The target was bacterial 2-amino-4-hydroxy-6-hydroxymethyldihydropteridine diphosphokinase.

Target sequence: MIFIGLGSSVGDAQAYFDQAQKLLKISSIEVLQQSKPLRNPPQGGVAKNEFTNAVWEIAFPETKWEKINWILLPKWRREKLKALKLLKILQSCENVCARSREKRWDDRTLDLDILMFHAIRINSHHLTIPHPLIPERNFVLLPWQELVDKNFEIPKFGKISDLIQRLND

Starting nanobody, numbered sequentially along its chain: EVQLVESGGGLVQPGGSLRLSCAASDYISRFKAVGWYRQAPGKGREFVAAIYNSGIIYYADSVKGRFTISRDNSKNTVYLQMNSLRAEDTAVYYCAATYGGLGGFDYWGQGTQVTVSS

All structures and binding effects here were computed, not measured, and may be mistaken.

## Round 1

What R30Y with Y58F did, basically, was sharply reduce predicted binding. In CDR1, R30 had hydrogen-bonded to target N123, S124 and H125, while Y58 in CDR2 had rested against target W105. The variant could not be placed reliably on the target, so neither substitution could be singled out. Both were dropped.

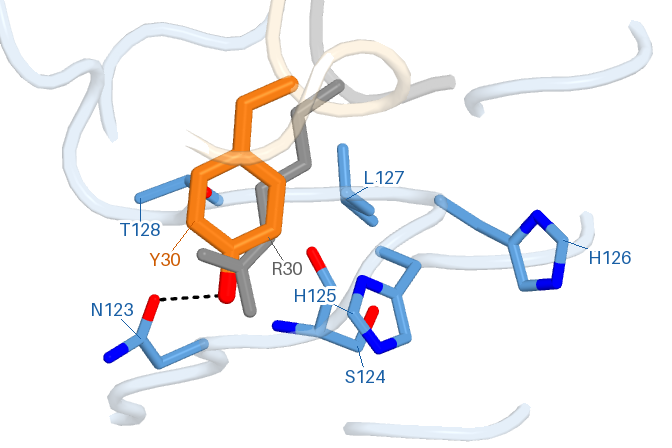
R30Y beside target N123, S124 and H125, with the old side chain gray, the new one orange and target residues blue. In every panel, a dashed line is a polar contact in that particular model; some don't hold up in repeat predictions, and the text doesn't count them.

## Round 2

The Y27F and S54T variant was predicted to be less able to bind than the starting design, and was set aside. Binder Y27 had hydrogen-bonded to target H125, and binder S54 had touched target Q91. Losing the tyrosine hydroxyl may have mattered, but no dependable model of the complex emerged to show it.

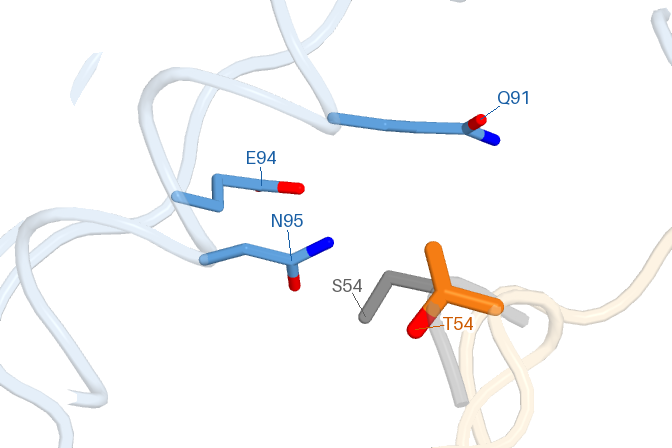
S54T with target Q91, E94 and N95.

## Round 3

It seemed from the prediction that the Y52R variant bound more strongly than the starting design. The CDR2 tyrosine had hydrogen-bonded to target R108. Arginine instead formed salt bridges with target E94 and D111, and pairing with these acids presumably outweighed the like charge of target R108 nearby. Y52R was carried forward.

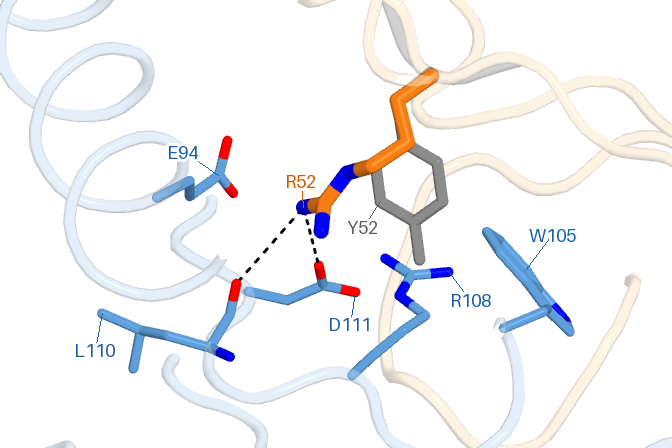
Y52R among target E94, R108 and D111.

## Round 4

G100D and G101A, when placed in the best design so far, shifted predicted binding unfavorably. In CDR3, D100 traded glycine's backbone hydrogen bond to target R137 for a salt bridge, and A101 contacted target R108. Those additions did not explain the decline, though the loop may have needed glycine's small size or flexibility. Both glycines stayed.

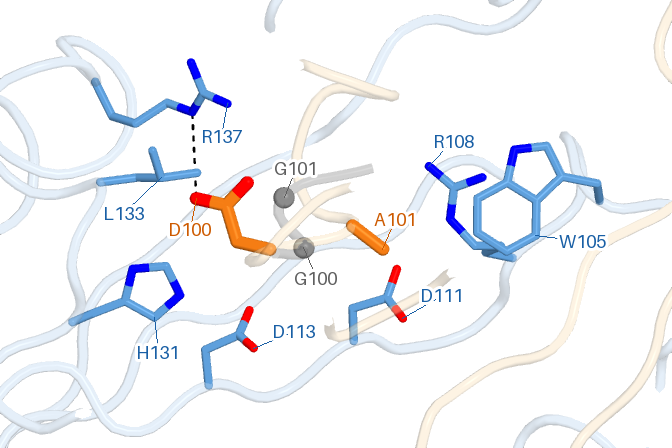
G100D and G101A near target R108, H131 and R137.

## Round 5

Here A33Y with F105W raised predicted binding. Binder A33 had touched only target W105, whereas tyrosine also reached target R108 and hydrogen-bonded to target D111. The binder's new W105 kept phenylalanine's contact with target W105 and added target V46. The larger rings plausibly filled the interface better, though their shares were not separated. Both were carried forward.

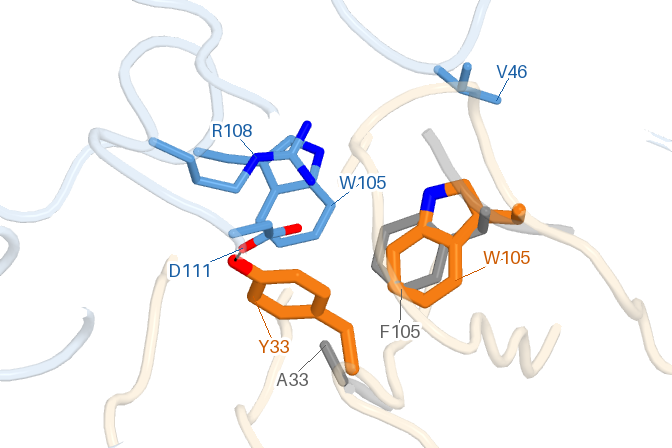
A33Y and F105W with target V46, W105, R108 and D111.

## Round 6

What R30I with G101V did was reduce modelled binding, and neither was kept. Binder I30 lay against target T128, giving up arginine's hydrogen bonds to target N123 and S124. The backbone at binder position 101 switched its bonding from target N53 and D111 to D113. Either the lost polar contacts or valine's branched bulk could have been responsible.

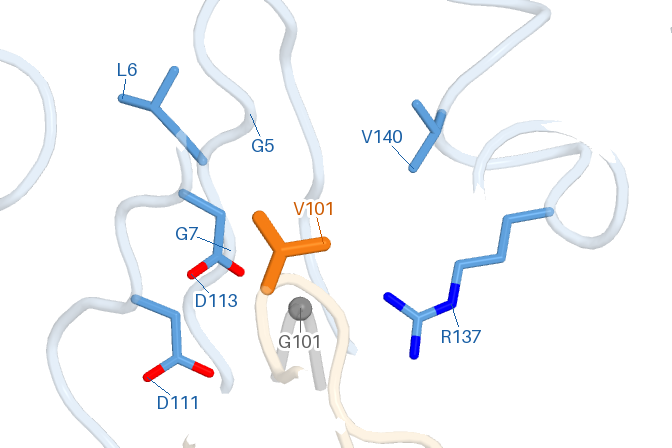
G101V near target D111, D113 and R137.

## Round 7

The Y33A and I57T variant was expected to be about as able to bind as the best design so far. Binder A33 still touched target W105 but lost target R108 and D111, and binder position 57 made little contact either way. Binder R52 and Y58 gained bonds to target E102. Either these compensated or the tyrosine had contributed less than its contacts suggested. Y33 and I57 stayed.

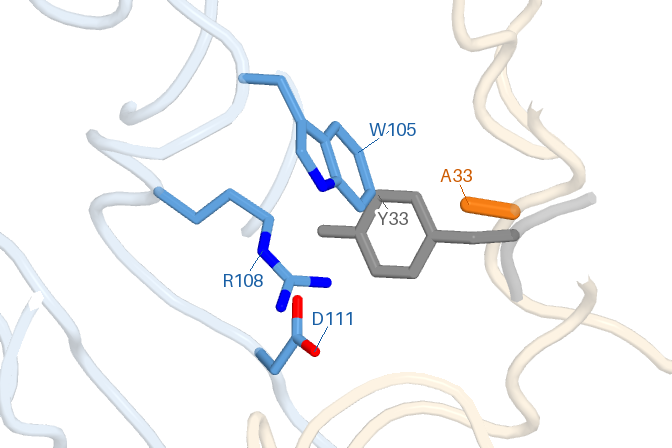
Y33A beside target W105, R108 and D111.

## Round 8

It seemed that the Y99F variant, as modelled, bound about as strongly as the best design so far. Either ring at this CDR3 position lay against target H131, P132 and L133, suggesting that the hydroxyl was dispensable. Y99 was retained.

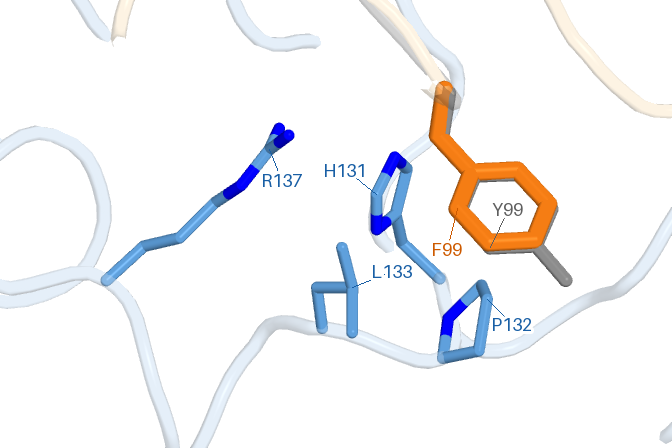
Y99F against target H131, P132 and L133.

## Round 9

Y33T and G100K, when placed in the best design so far, shifted computed binding very unfavorably and were discarded. They removed the binder ring that had met target W105, R108 and D111, and put a long, positive side chain where the binder backbone had bonded to target R137. The resulting complex was too uncertain for its contacts to be read.

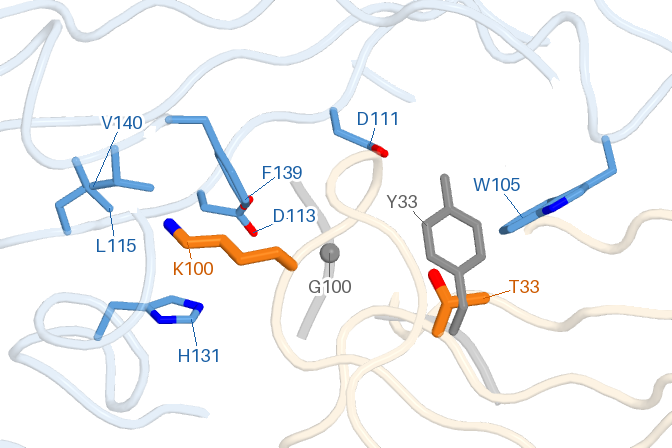
Y33T and G100K with target W105, D111, D113 and H131.

## Round 10

Here D106N kept predicted binding roughly steady. The CDR3 aspartate had touched target L133 and formed a salt bridge with target R137. Neutral asparagine kept only the L133 contact, so the salt bridge appeared to add little. The substitution was not adopted.

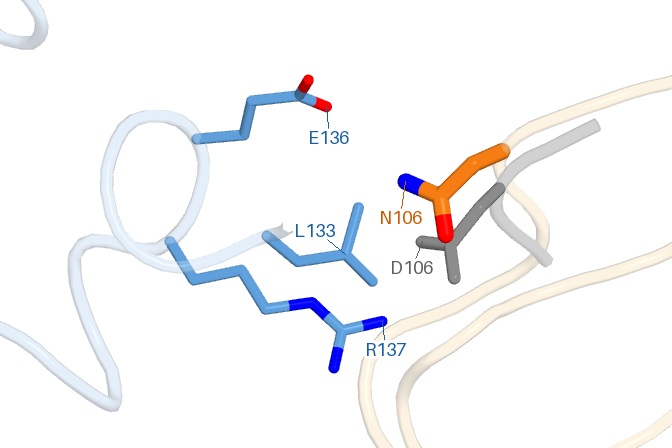
D106N near target L133, E136 and R137.

## Round 11

What F31L with L102A did, in essence, was boost predicted binding. Binder position 31 had no lasting target contact before or after. Binder L102 had pressed against target G7, S8, S9, F51, R108 and D111. The smaller A102 touched target F139, and the backbones of binder A102 and G103 now hydrogen-bonded to target R108. Trimming leucine may have let CDR3 settle, although an indirect effect of F31L remained possible. Both were carried forward.

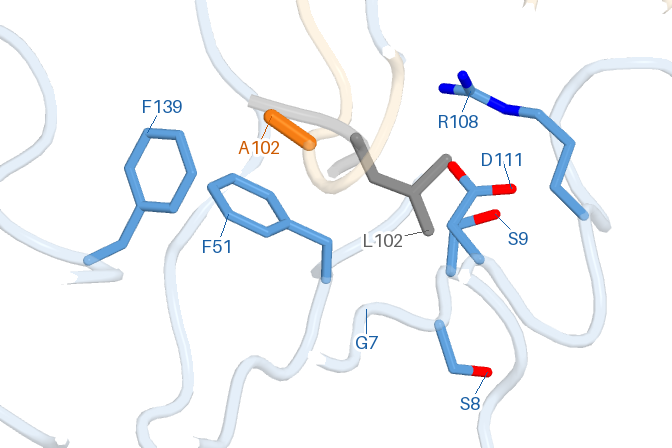
L102A among target G7, S8, S9, F51, R108 and F139.

## Round 12

The D106K and Y107A variant was predicted to be far less able to bind, and was dropped. Binder K106 put a positive charge beside target R137, where aspartate had formed a salt bridge, and binder A107 lost a glancing contact with target L133. Since asparagine had been tolerated at 106, repulsion or the missing tyrosine seemed a likelier cause than the lost bridge.

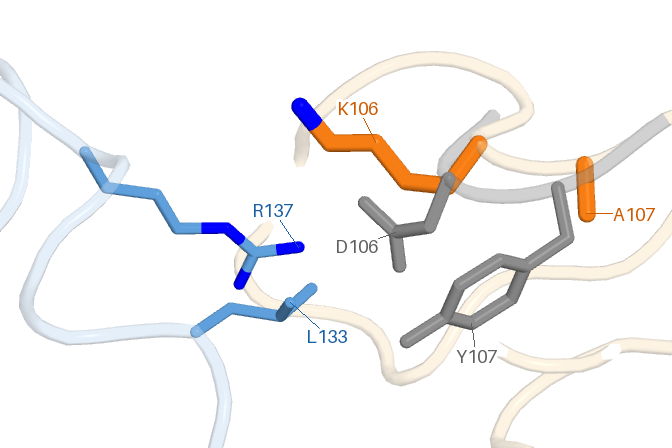
D106K and Y107A beside target L133 and R137.

## Round 13

It seemed from the model that the Y33N and I56V variant bound less strongly than the best design so far. Binder N33 lost target R108 and D111, while binder position 56 still only grazed the target. Alanine had shed the same contacts without evident cost in round 7. The difference may have lain with binder R52, which here lost its salt bridge to target E94 and sat near target R108. Neither substitution was kept.

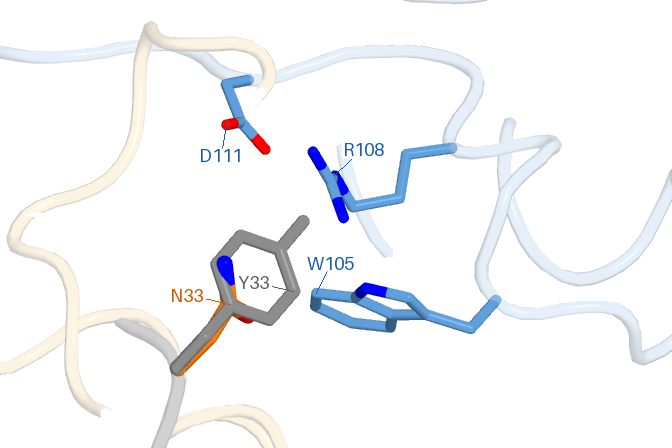
Y33N with target W105, R108 and D111.

## Round 14

Y99V, when placed in the best design so far, shifted predicted binding steeply downward. Tyrosine had covered target H131, P132 and L133, but valine reached only L133, and binder Y33 also lost its hold on target D111. Given that phenylalanine had been tolerated, this patch appeared to need a broad aromatic ring. Y99 stayed.

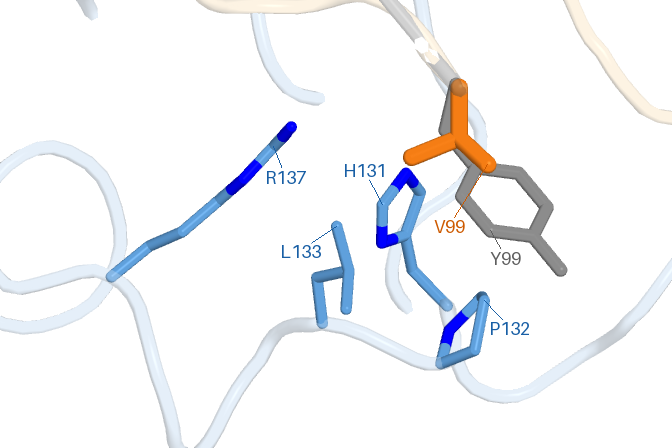
Y99V beside target H131, P132 and L133.

## Round 15

Here G100R greatly lowered computed binding and was rejected. In place of glycine's backbone bond to target R137, arginine formed a salt bridge with target D113 and touched target H131, F139 and V140. However, backbone hydrogen bonds from binder G101 to target N53 and from binder A102 to target R108 disappeared. A side chain here probably displaced the loop, consistent with the earlier variants containing G100D and G100K.

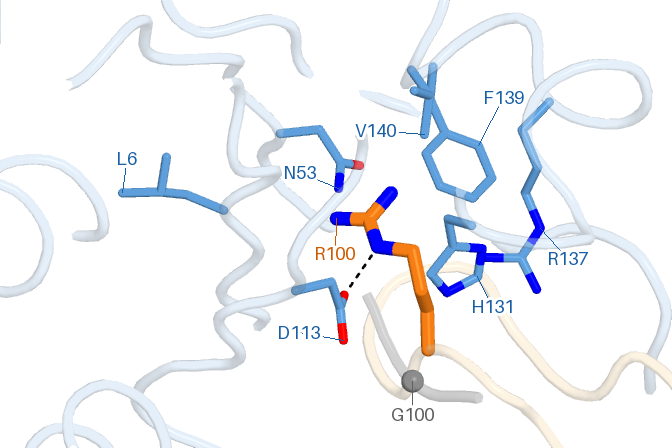
G100R among target N53, D113, H131, R137 and F139.

## Round 16

What T98K with Y99F did was severely reduce predicted binding, and the pair was dropped. Binder T98 had brushed target R137, whereas lysine sat near the positive target R108. Binder residues 101 to 103 lost backbone bonds to target N53 and R108. Binder F99 kept the ring contacts and had been harmless alone in round 8, making lysine the likelier cause.

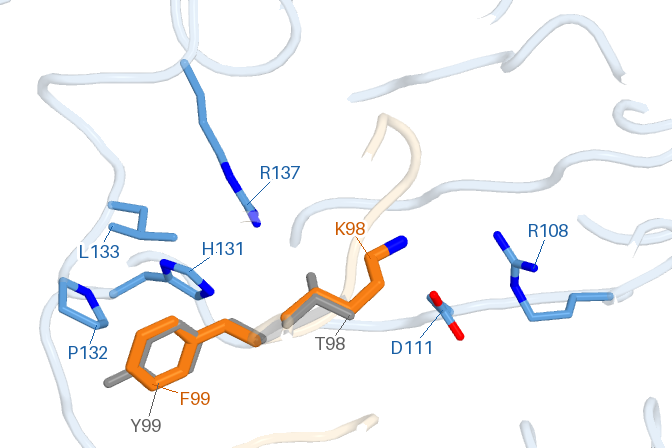
T98K and Y99F near target R108, H131, L133 and R137.

## Round 17

The S54K variant was expected to be about as able to bind as the best design so far. The CDR2 serine had hydrogen-bonded to target N95, and lysine bonded to target Q91 instead. Exchanging one helix amide for another appeared to be an even trade, and S54 stayed.

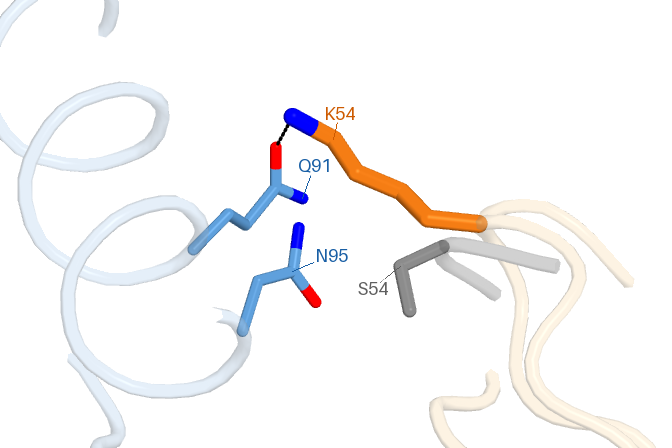
S54K with target Q91 and N95.

## The final design

The best design overall carried F31L, A33Y, Y52R, L102A and F105W. It was predicted to bind far better than the starting design, with moderate confidence in the modelled interface.

Final sequence: EVQLVESGGGLVQPGGSLRLSCAASDYISRLKYVGWYRQAPGKGREFVAAIRNSGIIYYADSVKGRFTISRDNSKNTVYLQMNSLRAEDTAVYYCAATYGGAGGWDYWGQGTQVTVSS

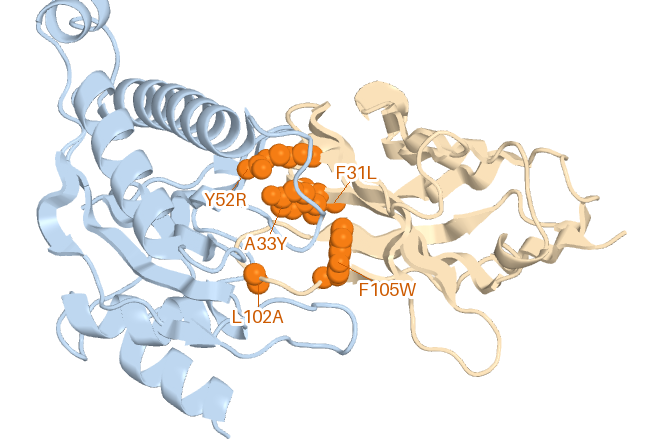
The whole final complex, with the target pale blue, the binder pale orange and side chains that differ from the start as orange spheres.

## What this target wanted

The predictions favored positive binder side chains facing the target's acidic E94, D111 and D113. Arginine at 52 was the only substitution to help on its own, and binder K32, never varied, also formed salt bridges there. Binder position 99 needed an aromatic ring, tyrosine or phenylalanine, over target H131 to L133. Binder Y33, F47, Y58 and W105 surrounded target W105, although Y33 was not shown to be essential. Binder Y27 and R30 hydrogen-bonded along target N123 to H125, and the paired substitutions that replaced them fared worse.

In CDR3, the predictions favored small residues whose backbone could reach target N53, R108 and R137: glycine at 100, probably glycine at 101, and alanine at 102, tested only alongside F31L. Binder position 54 tolerated lysine, and 106 tolerated asparagine. The changes to avoid were losing the ring at 99, adding bulk at 100 and probably 101, and, on the evidence of paired substitutions, placing lysine at 98 or 106 beside the target's arginines.